How does a binder cover a surface that mixes aromatic rings and leucines with acids and amides? Burying the greasy groups usually pays, but shutting polar ones away from water costs energy unless they find new partners. That is the problem posed by a site spanning helices, strands and loops on the DUF2750 domain-containing protein from Massilia sp. Root335.

The target: MIDTEQVKAVVRLPAPQRYEYFVKRVAATGTVWGLYRNGWALAKKDDGTLVFAMWPDREFARLCAEFEWDGYEPHAFALDELLGELLPQLQQDGLVPGIFRTPGSKGVMPTPGLLRVDLEDELRSLDA

Our starting binder, a nanobody: QVQLVESGGGLVQAGGSLRLSCAASGRSLITSEVGWFRQAPGKEREFVAAIIWLGGITYYADSVKGRFTISRDNAKNTVYLQMNSLKPEDTAVYYCAATVTSFGFTDSEEDYDYWGQGTQVTVSS

Modelled complex:
């Protein structure tokens, strides 16, 4: 369980560093978090592309359950589900994953393919 | 467009078991909630159980908790309802339903976008 001081430190990281944190923590735990209330939480890029928001831990997702996402609850899903089912569906539907946004900062929005590669690379490094 | 086809209904003695299946086609259910509802003769349709596909999170009506189990098979795009310790009052037409969005664990049929044809379950005493 991540403590309150660690949460504060991590959320202050710039988006590229939060992306790296996400990849390492998700590969290590096998768990991804989203926000859910009558559907999974989506954001929108300036060009209209829909963004599937996801986080490396429950507490980070909960911080973003505000404004249009007020009343959303953090819900976990498996890394295997992300890689095997969700990322292919996002690619097919023209959505992108949004990685570890915070109330004050948008997250990195890689292509589904790039996120898969980064997670798979991290998984291989853990096996080494 | 999602098509839902239920199967597995039939006649069973009280205390017995049945497994219902709901096969989905047309699109992935990865972002959906899938639920089971039932309607007994002369009664209103009622919620039975639901599963949020991503993450496999389940919810049950009080009348079936401990006896029924909802589950999914990702490879087959299918939801199951395992019904154990069946009682005559479980007799009903069972419907599978799915939505592309829902509020948490919904027990309201108004939130479901797609419905199957129903399968009859009859529990004899």
């Amino acid at each position: 369980m991540i403590d309150t001081e660690q949460v504060k430190a991590v959320v202050r990281l710039p988006a590229p560093q939060r992306y790296e944190y996400f990849v390492k923590r998700v590969a290590a735990t096998g768990t991804v978090w989203g926000l859910y209330r009558n559907g999974w939480a989506l954001a929108k890029k300036d060009d209209g592309t829909l963004v599937f928001a996801m986080w490396p831990d429950r507490e980070f997702a909960r911080l973003c359950a505000e404004f249009e996402w007020d009343g959303y609850e953090p819900h976990a899903f498996a890394l295997d589900e992300l890689l095997g089912e969700l990322l292919p569906q996002l690619q097919q539907d023209g959505l992108v994953p949004g990685i570890f946004r915070t109330p004050g900062s948008k997250g990195v929005m890689p292509t589904p393919g790039l996120l898969r590669v980064d997670l798979e690379d991290e998984l291989r490094s853990l096996d080494a | 467009q999602v098509q839902l086809v239920e199967s597995g209904g039939g006649l069973v003695q009280a205390g017995g078991s049945l497994r219902l299946s709901c096969a989905a086609s047309g699109r992935s259910l990865i972002t959906s909630e899938v639920g089971w509802f039932r309607q007994a003769p002369g009664k209103e349709r009622e919620f039975v159980a639901a599963i949020i596909w991503l993450g496999g999170i389940t919810y049950y009506a009080d009348s079936v908790k401990g006896r029924f189990t909802i589950s999914r098979d990702n490879a087959k795009n299918t939801v199951y309802l395992q019904m154990n310790s069946l009682k005559p009052e479980d007799t009903a037409v069972y419907y599978c339903a799915a939505t592309v969005t829902s509020f948490g664990f919904t027990d309201s049929e108004e939130d479901y976008d797609y419905w199957g044809q129903g399968t009859q379950v009859t529990v004899s005493s």

Every structure and outcome here is a prediction from modeled complexes, not a measurement. Numbering runs sequentially along each chain, without an antibody scheme.

At the outset, the binder's Ile30, in CDR1, lies against target Glu85, Leu86 and Gln89. In CDR2, Ile52 meets target Tyr36, Leu54 meets Trp40, Phe77 and Glu81, and Ile57 meets His75. Target Glu81 also hydrogen-bonds to the binder's Gly55 backbone and forms a salt bridge with framework Arg72. Each step makes replacements in the parent sequence, the best binder so far.

Q: Imagine the parent sequence with I52L/L54V/F103Y. How does its affinity compare?

A: Predicted affinity is lower. The variant has no reliable placement, so we cannot read new contacts. Reshaping both CDR2 side chains may loosen their fit against target Tyr36 and Trp40, though CDR3 position 103 changes too.

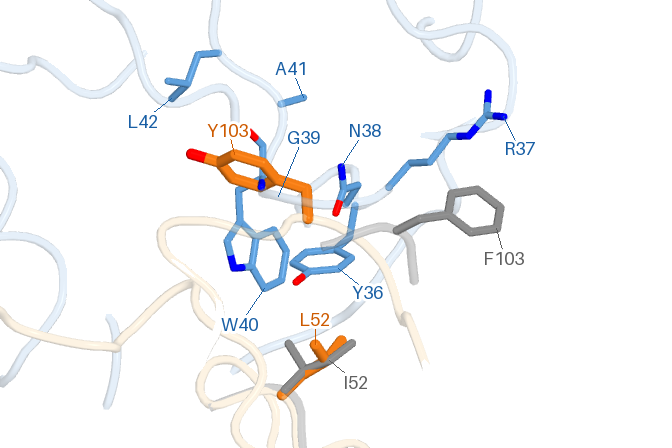
F103Y and I52L overlaid on the parent pose near target Tyr36, Asn38 and Trp40, with old side chains gray, new ones orange and target residues blue. The close-ups each come from a single predicted structure, whose polar contacts are dashed; a bond that most other predictions lack is treated as absent in the text.

Q: Does S28H/T31Q/I57T/F103Y compromise recognition?

A: No, predicted recognition is about the same, and the parent stays. The binder's Thr57 still meets target His75, His28 and Gln31 in CDR1 only graze the surface, and Tyr103 finds no lasting partner. Little is gained or surrendered.

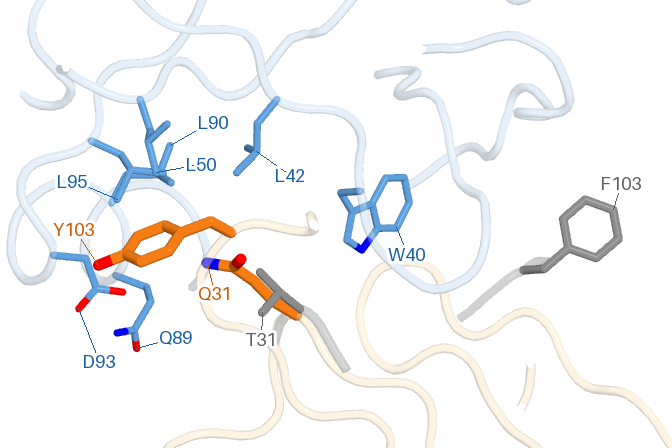
F103Y and T31Q, with the parent overlaid, near target Trp40, Leu90 and Asp93.

Q: Does E33D/L54E/S102Q/F103W reduce the binder's hold?

A: Yes, the predicted hold is greatly reduced, with no dependable pose. Binder positions 33, 102 and 103 make only glancing contacts in the parent. The likelier culprit is Glu54, which would put negative charge beside target Glu81 and the rings of Trp40 and Phe77.

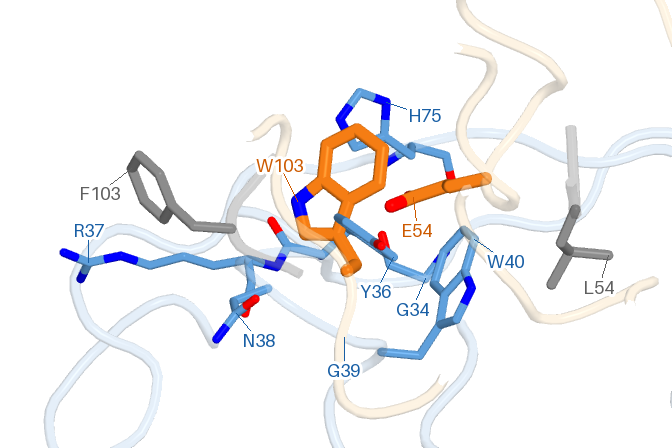
F103W and L54E on the parent pose near target Tyr36, Asn38 and Trp40.

Q: If the parent acquires E33D/I52R/T101N/D107S, which way does binding move?

A: Sharply downward, by prediction, and the pose becomes uncertain. Binder positions 101 and 107 have no steady contacts to lose. A long, charged arginine may be a poor substitute for the compact Ile52 against target Tyr36.

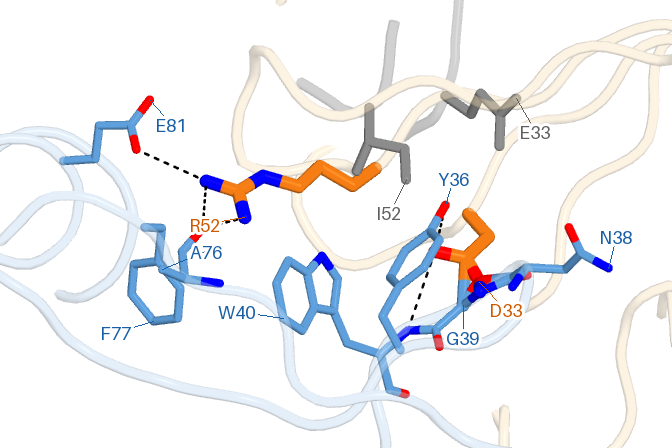
I52R and E33D near target Tyr36, Asn38 and Trp40.

Q: If we swap in I52T/L54Q/G104S, does the binder hold on differently?

A: Yes, it is expected to lose much of its hold, and no clear pose emerges. Two hydrophobic binder residues facing target Tyr36, Trp40 and Phe77 turn polar, which plausibly makes them costlier to bury.

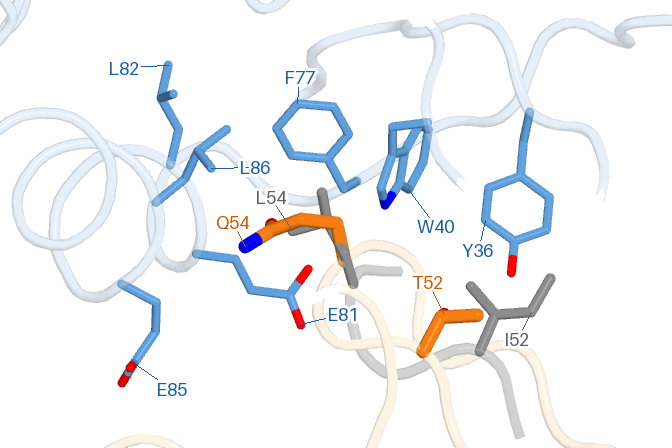
L54Q and I52T near target Tyr36, Trp40 and Phe77.

Q: Is I52N/L54A/F103Q neutral for binding?

A: No, it is predicted to be very detrimental, leaving no trustworthy pose. The binder's Ala54 stays nonpolar but is probably too short to span target Trp40 and Phe77, while Asn52 offers Tyr36 an amide in place of hydrocarbon.

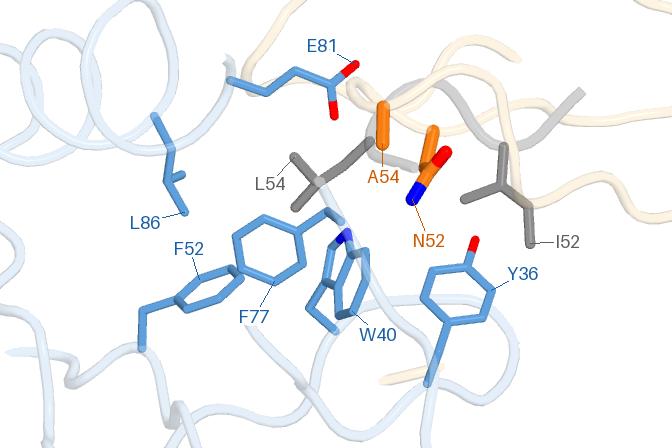
L54A and I52N near target Tyr36, Trp40 and Phe77.

Q: Picture a version differing only by S28R/L54Q/G104Y. Where does its affinity fall?

A: Far below the parent's, in the prediction, with placement unresolved. Binder Ser28 and Gly104 only skim the target, whereas Leu54 is well packed. Suspicion again falls on position 54, this time with Ile52 intact.

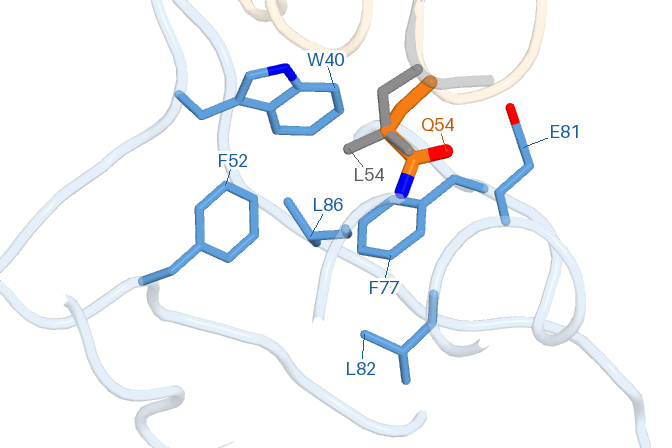
L54Q on the parent pose near target Trp40, Phe77 and Glu81.

Q: Does L54Y impair recognition?

A: Yes, predicted recognition suffers, and the pose is no longer secure. Here one replacement bears the responsibility. Aromatic neighbors do not guarantee room for another ring: the space by target Trp40 and Phe77 seems to suit leucine's size and shape.

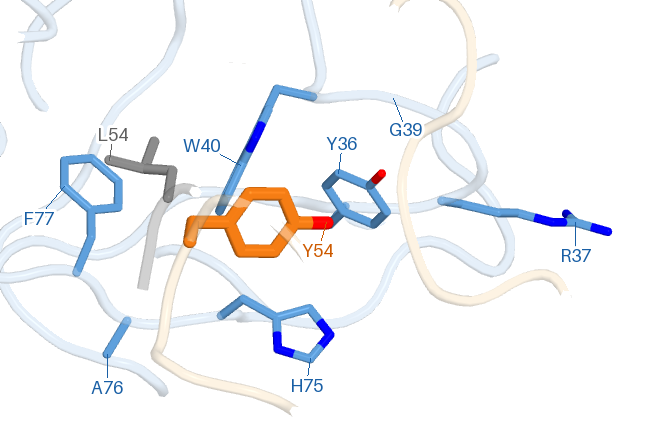
L54Y on the parent pose near target Tyr36, Trp40 and Phe77.

Q: Does I57F weaken the hold on the target?

A: No, the predicted hold becomes firmer, and this is our new parent. The binder's Phe57 keeps isoleucine's contact with target His75 and adds Ala76. Its broad ring presumably covers more of this surface.

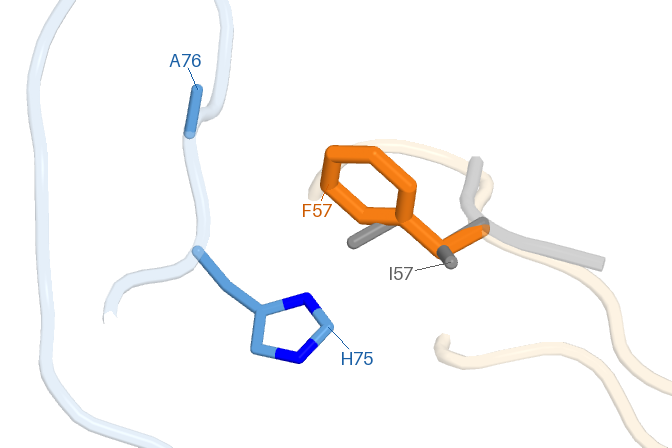
I57F beside target His75 and Ala76.

Q: Suppose the parent gains S28M/I52H/G55T. Which direction does binding take?

A: Steeply down, the prediction says, without a settled pose. Binder Ile52 now touches target Trp40 as well as Tyr36, and histidine changes both its shape and its polarity. Threonine at 55 may also disturb the backbone hydrogen bond to target Glu81.

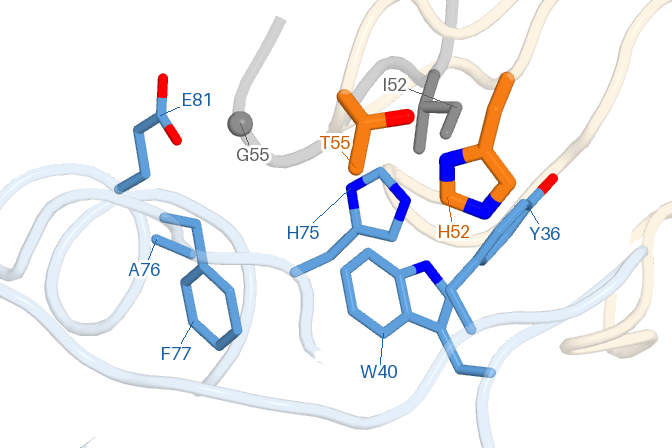
G55T and I52H near target Tyr36, Trp40 and Glu81.

Q: With L54V/G55S/E110R swapped in, does the grip change?

A: Yes, the modeled grip is much weaker and the placement doubtful. Binder Glu110 has no stable contact, which points toward CDR2. Valine may fall short of target Trp40, Phe77 and Leu86, and serine restricts a backbone that glycine leaves flexible.

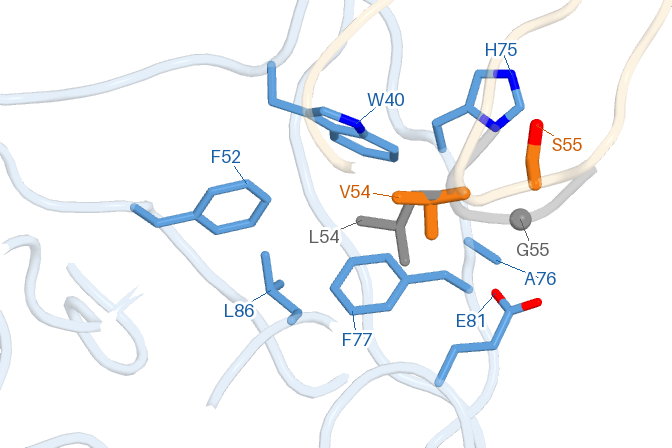
L54V and G55S near target Trp40, Phe77, Glu81 and Leu86.

Q: Is R27S/I52V/T99I/F103Y a neutral change?

A: No, it is predicted to be beneficial, and all four replacements carry forward. Binder Phe103 rests on target Leu42 in the parent; tyrosine adds Leu95 and a hydrogen bond to Asp93. The binder's Val52 preserves packing on target Tyr36 and Trp40, which Phe57 now reaches too, while positions 27 and 99 make no lasting contact. Tyr103 is a tempting explanation, but it is not isolated, and it appeared earlier without a gain.

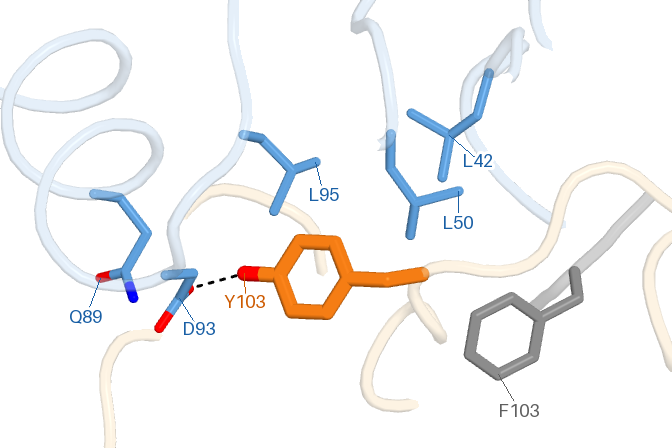
F103Y, with the parent overlaid, near target Leu42, Asp93 and Leu95.

Q: Imagine V52M/L54F/G55Y in this parent. How does affinity compare?

A: Computed affinity is much lower, with no convincing pose. Three CDR2 residues grow at once, probably crowding target Tyr36, Trp40 and Phe77 and disturbing the backbone bond to Glu81.

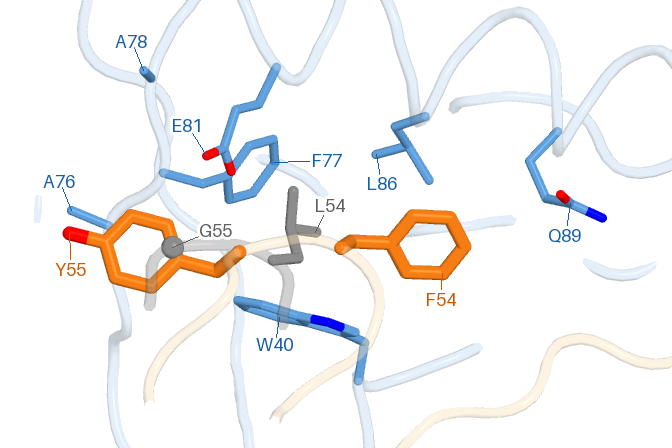
L54F and G55Y near target Trp40, Phe77 and Glu81.

Q: Does E33L/Y103F/F105W compromise recognition?

A: No, predicted recognition improves greatly, and this becomes the parent. The pose shifts. Binder position 103 gives up its hydrogen bond to target Asp93, but the phenylalanine nestles among target Trp40, Leu42, Phe52, Leu90 and Leu95, where a hydroxyl might be awkward to bury. Its backbone also hydrogen-bonds to that of Trp40. Binder position 105 leaves target Leu42, and the new tryptophan lies against Asn38, bonding backbone to backbone.

The binder's Leu54 trades target Glu81 for Phe52 and gains a backbone hydrogen bond to Trp40, while binder Thr31 settles on Gln89. There are losses too: binder position 33 no longer hydrogen-bonds to target Tyr36, and Val52 leaves Tyr36 and Trp40. The gain belongs to the three replacements together.

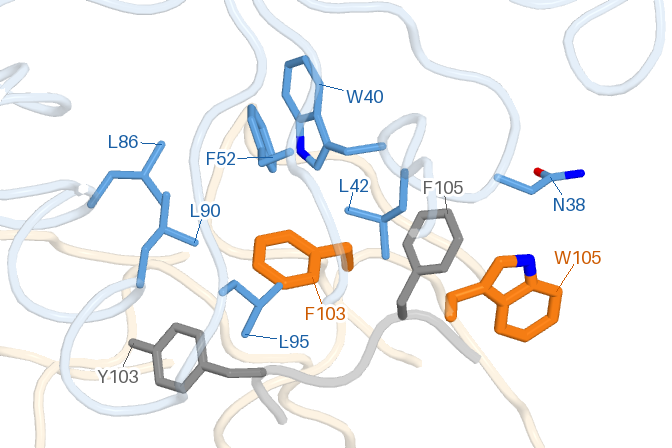
Y103F and F105W, with the parent overlaid, near target Asn38, Trp40, Leu42, Phe52 and Leu95.

Q: Does L54I/G55E/F57R loosen the hold?

A: Yes, the expected hold is far looser, and the pose is uncertain. Isoleucine branches closer to the backbone than leucine and may fit target Trp40, Phe52 and Phe77 poorly. The binder also exchanges the ring covering Tyr36, Trp40 and His75 for a charged side chain.

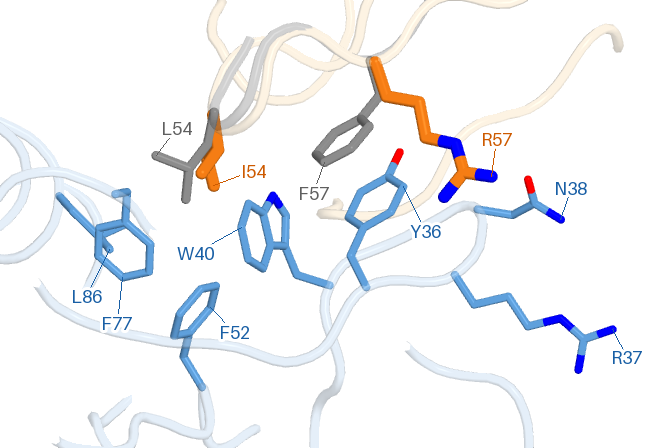
L54I and F57R on the parent pose near target Tyr36, Trp40, Phe52 and Phe77.

Q: If the parent acquires T31D/L54P/T101G, where does binding go?

A: Far downward, according to the prediction, with no firm pose. Each replacement hits a working contact. Binder Thr31 packs against target Gln89, Thr101 hydrogen-bonds to Asp93, and proline at 54 would reshape the backbone that bonds to Trp40.

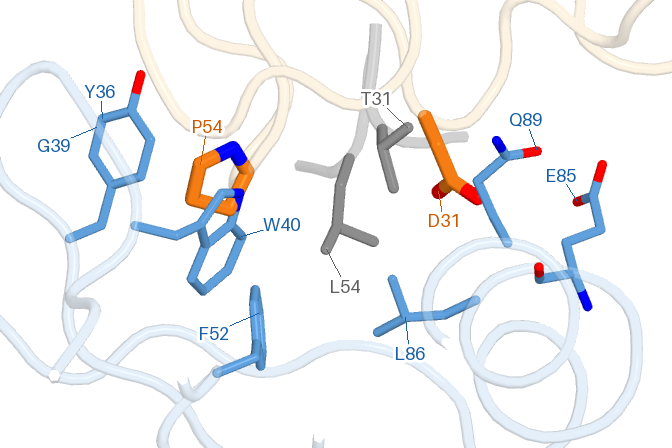
L54P and T31D on the parent pose near target Trp40, Phe52 and Gln89.

The best design carries R27S/E33L/I52V/I57F/T99I/F105W, with position 103 back at phenylalanine. Its predicted binding is far better than the starting binder's, and its interface is confidently modeled.

Its sequence: QVQLVESGGGLVQAGGSLRLSCAASGSSLITSLVGWFRQAPGKEREFVAAIVWLGGFTYYADSVKGRFTISRDNAKNTVYLQMNSLKPEDTAVYYCAAIVTSFGWTDSEEDYDYWGQGTQVTVSS

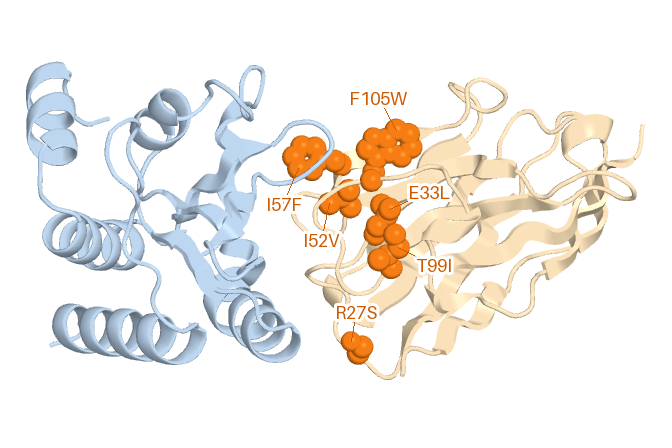
The final complex, with the target pale blue, the binder pale orange and side chains that differ from the start as orange spheres.

So what does this target want? The predictions favor hydrophobic packing around its Trp40, supplied by the binder's Leu54, Phe57 and Phe103, with backbone hydrogen bonds from 54 and 103 to Trp40 and from Trp105 to Asn38. Around that core, binder Ile30 and Thr31 cover the helix bearing target Gln89, Tyr59 hydrogen-bonds to Tyr36 and Asn38, and Thr101 to Asp93.

They favor keeping leucine at binder position 54, since every variant replacing it fares worse, although only tyrosine is tested alone. On the less direct evidence of combined replacements, they also favor valine or isoleucine at 52 and glycine at 55. Avoid charge in this CDR2 patch, and extra bulk at 52, 54 or 55; within that loop, the place where a larger ring pays is 57.